# Designing a minibinder against a bacterial Rrf2 family transcriptional regulator

Target, an Rrf2 family transcriptional regulator: MKISTRSRYGLRLMFELGLRYHEPLVQLKVIADTQQISEKYLSQIIIPLRAAGLVESVRGSQGGYRLAKTPQSITVREVIETLEGSLYPVDCSDGKECPRQKICPSTSVWTRLGDKIIETLDAITLENMIEDYRNRISADLAFDI

Starting binder: GREEALRELDRLFRLLFRVVREFVEAEMRGDEAEKERKRREIAKIDNQIVNVLYDNGMGSPAVIEAIRQMLRAAARRYREEWRRRQ

Co-folded model of the target and the binder:
Amino acid sequence: MKISTRSRYGLRLMFELGLRYHEPLVQLKVIADTQQISEKYLSQIIIPLRAAGLVESVRGSQGGYRLAKTPQSITVREVIETLEGSLYPVDCSDGKECPRQKICPSTSVWTRLGDKIIETLDAITLENMIEDYRNRISADLAFDI
Amino acid sequence: GREEALRELDRLFRLLFRVVREFVEAEMRGDEAEKERKRREIAKIDNQIVNVLYDNGMGSPAVIEAIRQMLRAAARRYREEWRRRQ
């Protein structure tokens, strides 16, 4: 199972908005430069994030964005699910119809895996990611001096 | 506001440079227990500086790197000073 480039870059976009949560707005160009992702690609990723109510734009700000909710209230699960769709490994494990669901010997395996993925990603907030980043860069300082 | 953030940063930087000097002195005399205590103290103060910078819209990767360079230069100076006193 691989997490897509779209999801990895989307999470980095959300991370930057969270890191700058106290700024009134953040330009996509700033995020593009900081994260080394093309501005064009970020503009594509941000569309579903806005539609899901995770990001908002300010009309008349010409490319300014901010988080729609606090970093403490946004989970990694919400971000990844918005960008990937279902987090279940197979269609029949996420409640979609499968003609063999009652007799398929592997259905409970995939359902249990999907449940664990959801549980894991729900436990991680953007705020957790921001705190971990800040702690990590500070903890390494004495090895660098 | 911004003026208060700058005063807090000034206080935190003065504290940080003092603790970096203490870290270097412990390092140079081989006091590993004191060196480790100062390493943790450095990390704590640096984290406070980073948080103040970002919370006030003053933080960026470039700003953090400039701070790192300043601290590296200070540590080199403190090591040289210590050696000259031997």

The structures and binding effects described here are a model's predictions, and none was measured.

## Round 1: R39I

R39I made the starting design a poorer predicted binder. On the binder's second helix, R39 had hydrogen-bonded to the backbone of target A139 and rested against A142 and F143. Isoleucine is shorter and has no side-chain donor, and the variant had no reliable docking mode.

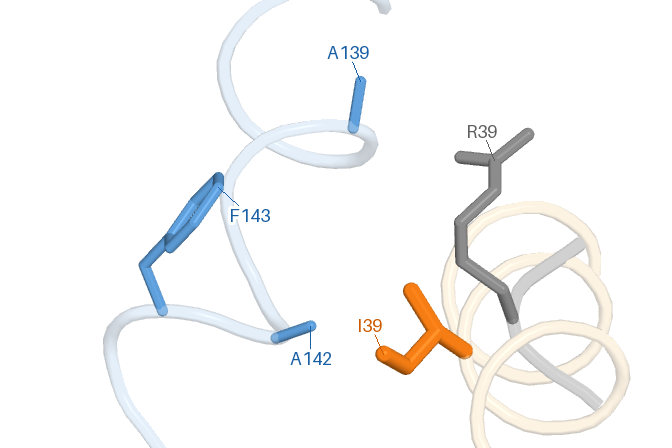
R39I beside target A139, A142 and F143, with the old side chain gray, the new one orange and target residues blue. The close-ups each come from a single predicted structure, whose polar contacts are dashed; the text goes by what most predictions agree on, which may be fewer bonds.

## Round 2: I42A

The I42A variant was also a poorer predicted binder. Binder I42, about one turn along from R39, had lain against target L141. Trimming it to a methyl group probably removed useful hydrophobic contact, and the model could no longer place the binder confidently.

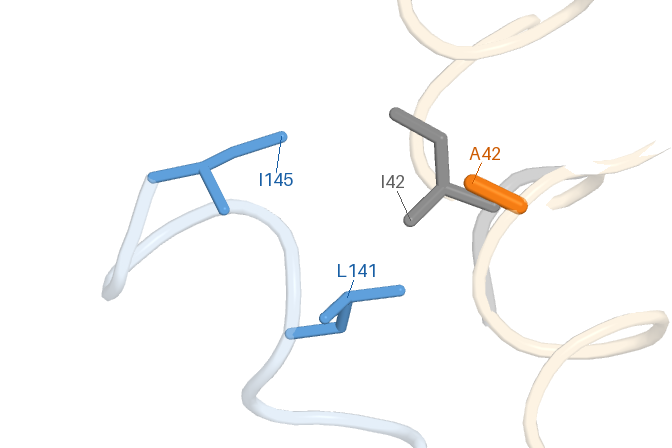
I42A with target L141 and I145.

## Round 3: Y54R

Y54R yielded a poorer predicted binder, with an uncertain pose. Farther along the second helix, the tyrosine had contacted target L19 and R134. Arginine gave up the aromatic surface and may have brought a positive charge too near R134.

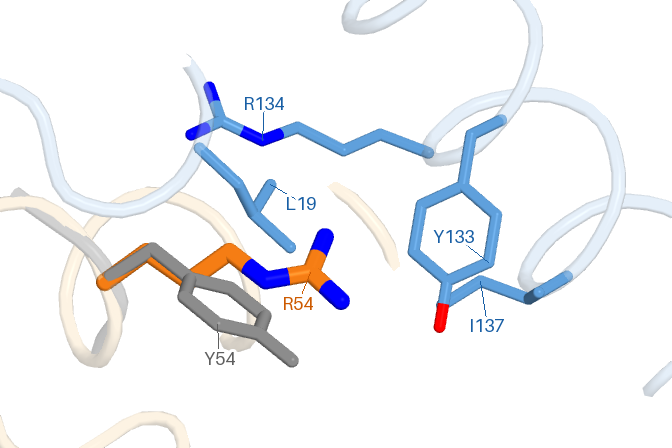
Y54R, overlaid on the earlier pose, with target L19, Y133, R134 and I137.

## Round 4: R39L

With R39L, the design became a poorer predicted binder and lacked a dependable pose. Leucine could in principle cover target A142 and F143, but like isoleucine it could not replace the arginine's hydrogen bond to the A139 backbone.

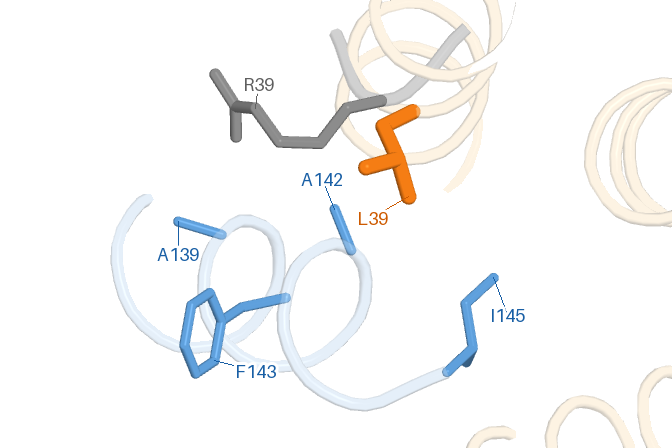
R39L with target A139, A142, F143 and I145.

## Round 5: D55N

D55N gave a poorer predicted binder. The aspartate, on the second helix, had only grazed target H22 and R134, yet the variant did not dock convincingly. Because asparagine is nearly the same size, the loss of negative charge near R134 was the likeliest cause.

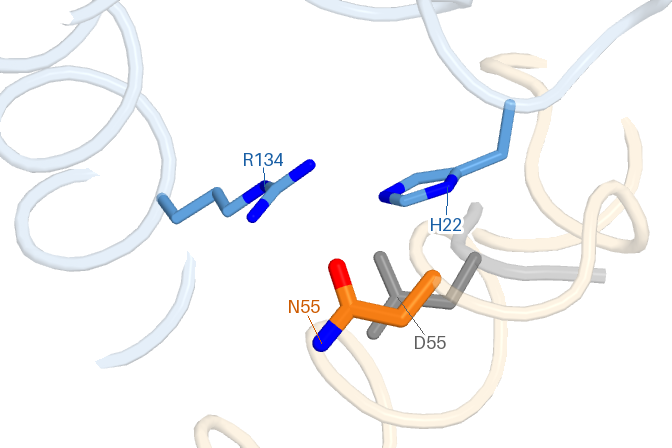
D55N with target H22 and R134.

## Round 6: N47K

N47K was neither a better nor a poorer predicted binder, and the starting design remained the incumbent. In the middle of the second helix, N47 had hydrogen-bonded to target N135 and the R134 backbone, while its own backbone bonded to S138. Lysine kept only the bond to N135 and leaned against that residue, suggesting that the asparagine's network was not essential.

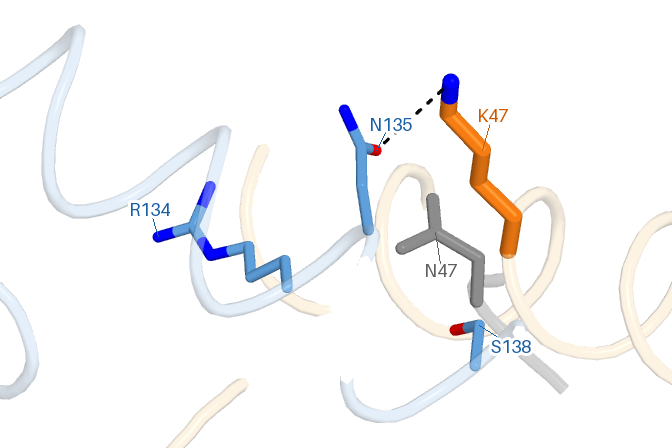
N47K with target R134, N135 and S138.

## Round 7: R39F

R39F produced a poorer predicted binder, again without a trustworthy pose. An aromatic ring near target F143 served no better than the aliphatic replacements. Together, these mutations suggested that the position needed arginine's reach, charge or ability to donate to the target backbone, although they did not separate those properties.

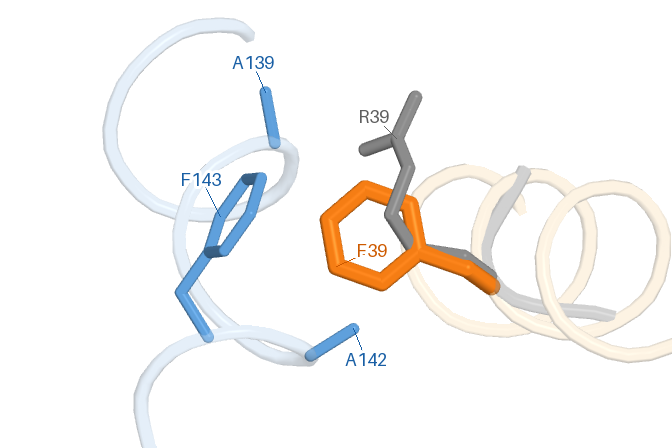
R39F, overlaid on the earlier pose, with target A139, A142 and F143.

## Round 8: V50E

A poorer predicted binder resulted from V50E. The valine, on the second helix, had sat against target R134. Glutamate might have paired with that arginine, but no well-defined complex emerged. The site probably favored a compact nonpolar group over a charge that would be costly to bury.

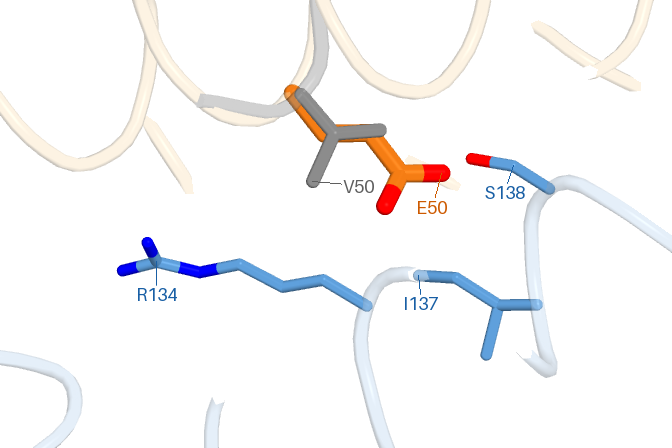
V50E, overlaid on the earlier pose, with target R134, I137 and S138.

## Round 9: I64N

I64N made a far better predicted binder and became the incumbent. On the third helix, the isoleucine had only brushed target I137, and the asparagine brushed Y133 and I137, so its own contacts did not explain the gain.

Other contacts shifted. Binder R39 gained a hydrogen bond to the backbone of target A142, and binder R68 formed a salt bridge with target D144. Binder I42 moved from target L141 to A142, which binder F23 no longer touched. The smaller, polar residue may have let the target's C-terminal helix settle differently against the binder.

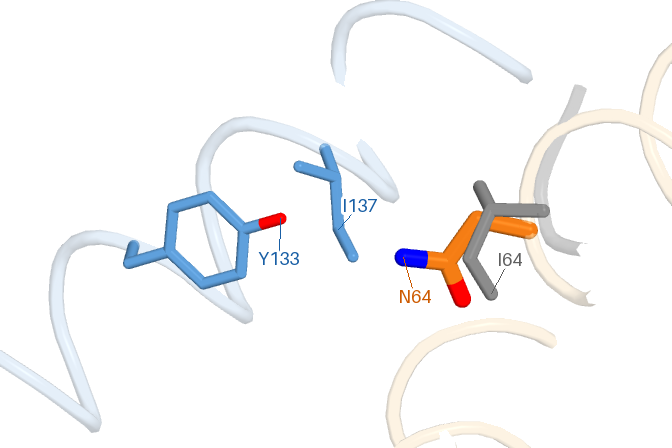
I64N with target Y133 and I137.

## Round 10: V50F

V50F turned the new incumbent into a far poorer predicted binder, with no credible pose. The valine had been nestled against target R134 and I137, where a phenyl ring was probably too bulky. Taken with V50E, this pointed to a site suited to a small hydrophobic side chain.

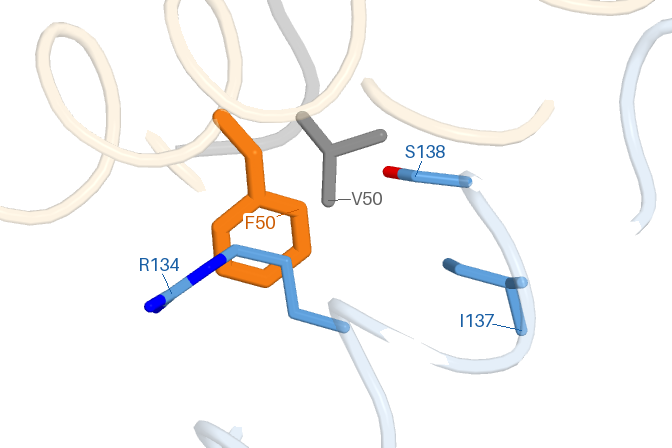
V50F with target R134, I137 and S138.

## Round 11: F23W

F23W, too, was a far poorer predicted binder. From the first helix, F23 had contacted the target's terminal residue, I145. The variant could not be docked with confidence, perhaps because the larger indole crowded I145 or disturbed the binder's own helices.

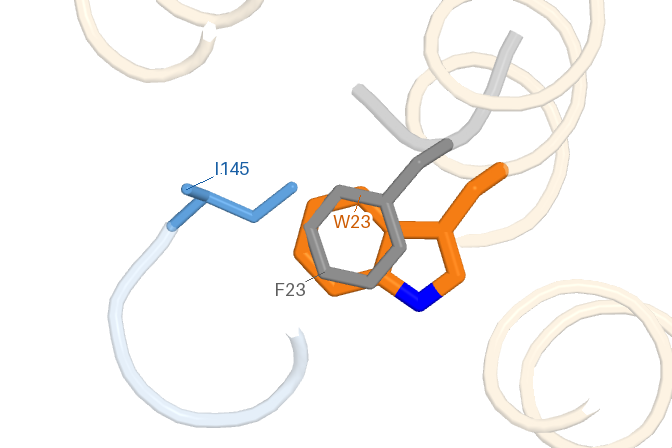
F23W with target I145.

## Round 12: N51D

The N51D mutation led to a far poorer predicted binder whose placement was uncertain. On the second helix, N51 had hydrogen-bonded to target R134. Aspartate seems a natural partner for arginine, so that contact alone did not explain the result. The amide's donor group may have mattered, or a charge so close to binder D55 may have been unfavorable.

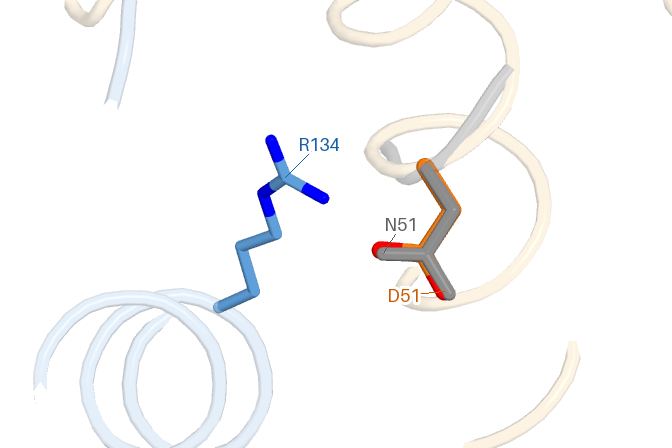
N51D, overlaid on the earlier pose, with target R134.

## Round 13: N47L

N47L gave a better predicted binder and joined I64N in the incumbent. Leucine gave up the side-chain hydrogen bonds to target R134 and N135 and packed against both residues instead, while the bond from the binder's backbone to S138 survived. Elsewhere, binder R72 lost contact with target I145. As lysine had also been tolerated here, the position seemed to need no amide, and the nonpolar portions of polar target residues apparently offered a good surface for leucine.

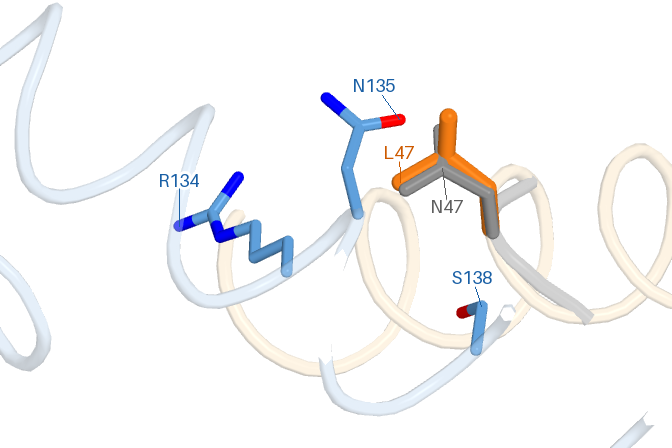
N47L with target R134, N135 and S138.

## Round 14: D46L

Adding D46L made a better predicted binder still, and the mutation was carried forward. The aspartate, on the second helix, had hydrogen-bonded to target S138 while lying against S138 and L141. Leucine lost the bond but covered both residues and reached A142. Replacing a charge with a hydrocarbon probably suited this largely nonpolar patch.

Binder R68 also gained a salt bridge to target D140, and binder L71 shifted from target L141 to I145. Binder V20 lost touch with I145, and binder R72 lost a hydrogen bond to the target's D144 backbone.

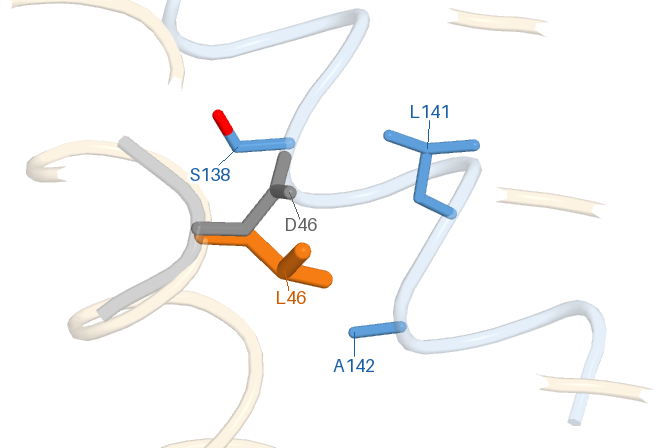
D46L with target S138, L141 and A142.

## Round 15: P61E

P61E left the design about as good a predicted binder as the incumbent and was not kept. The proline, on the third helix, had made only glancing contact with target R20 and T34. Glutamate formed a hydrogen bond to target Y133, but at the edge of the interface such a bond may do little more than replace one to water.

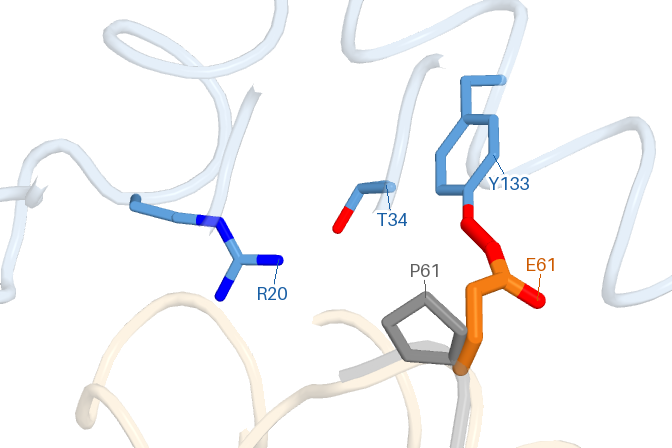
P61E with target R20, T34 and Y133.

## Round 16: E22L

With E22L, the design was essentially unchanged as a predicted binder, and the incumbent stood. Neither side chain at this first-helix position made lasting contact with the target. Binder I42 picked up a contact with target I145, to no evident benefit.

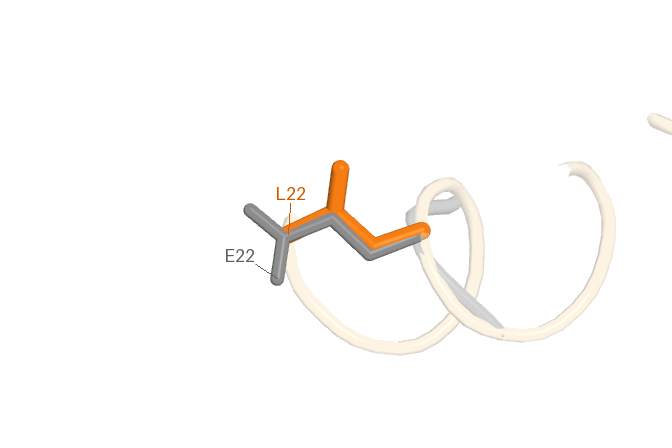
E22L, with no target residue near enough to be drawn.

## The final design

The best design overall was D46L/N47L/I64N, a far better predicted binder than the start, with a confidently modelled interface.

Final binder: GREEALRELDRLFRLLFRVVREFVEAEMRGDEAEKERKRREIAKILLQIVNVLYDNGMGSPAVNEAIRQMLRAAARRYREEWRRRQ

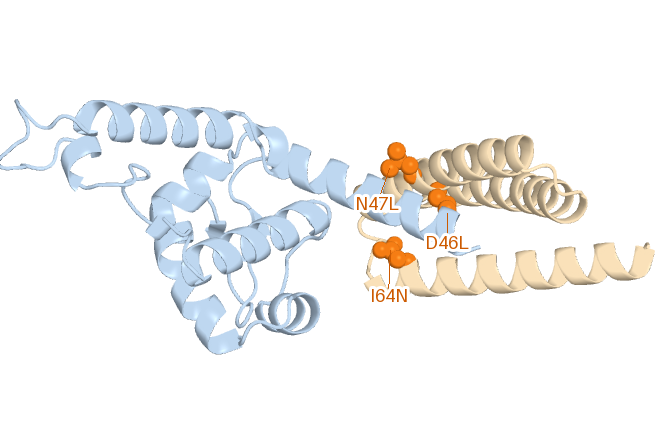
The final complex, with the target pale blue, the binder pale orange and the side chains that differ from the start as orange spheres.

## What the target wants from a binder

The predictions favored a binder that laid its second helix along the target's C-terminal stretch, from R134 to I145. The middle of that helix did best with aliphatic side chains: I42 against target A142, L46 over S138, L141 and A142, L47 against R134 and N135, and a compact V50 against R134.

Specific interactions flanked this patch. At one end, binder R39 hydrogen-bonded to the backbone of target A142 and F143. At the other, target R134 was met by a neutral amide at binder position 51, an aromatic ring at 54 that also touched target L19, and an acid at 55, which formed a salt bridge in the final model.

On the third helix, asparagine was strongly preferred to isoleucine at position 64, apparently for indirect reasons. Binder R68 paired with target D140 and D144, and binder R72 with D144. Binder F23 and L71 lay against target I145, whose backbone bonded to binder R79. Of these last contacts, only that of F23 was probed by mutation.

The predictions disfavored hydrophobic replacements for binder R39, shrinking I42, enlarging F23 or V50, arginine at 54 and neutralizing D55. Acids at 50 or 51 also fared poorly, despite the nearby target arginine, while the changes at peripheral positions 22 and 61 made little difference.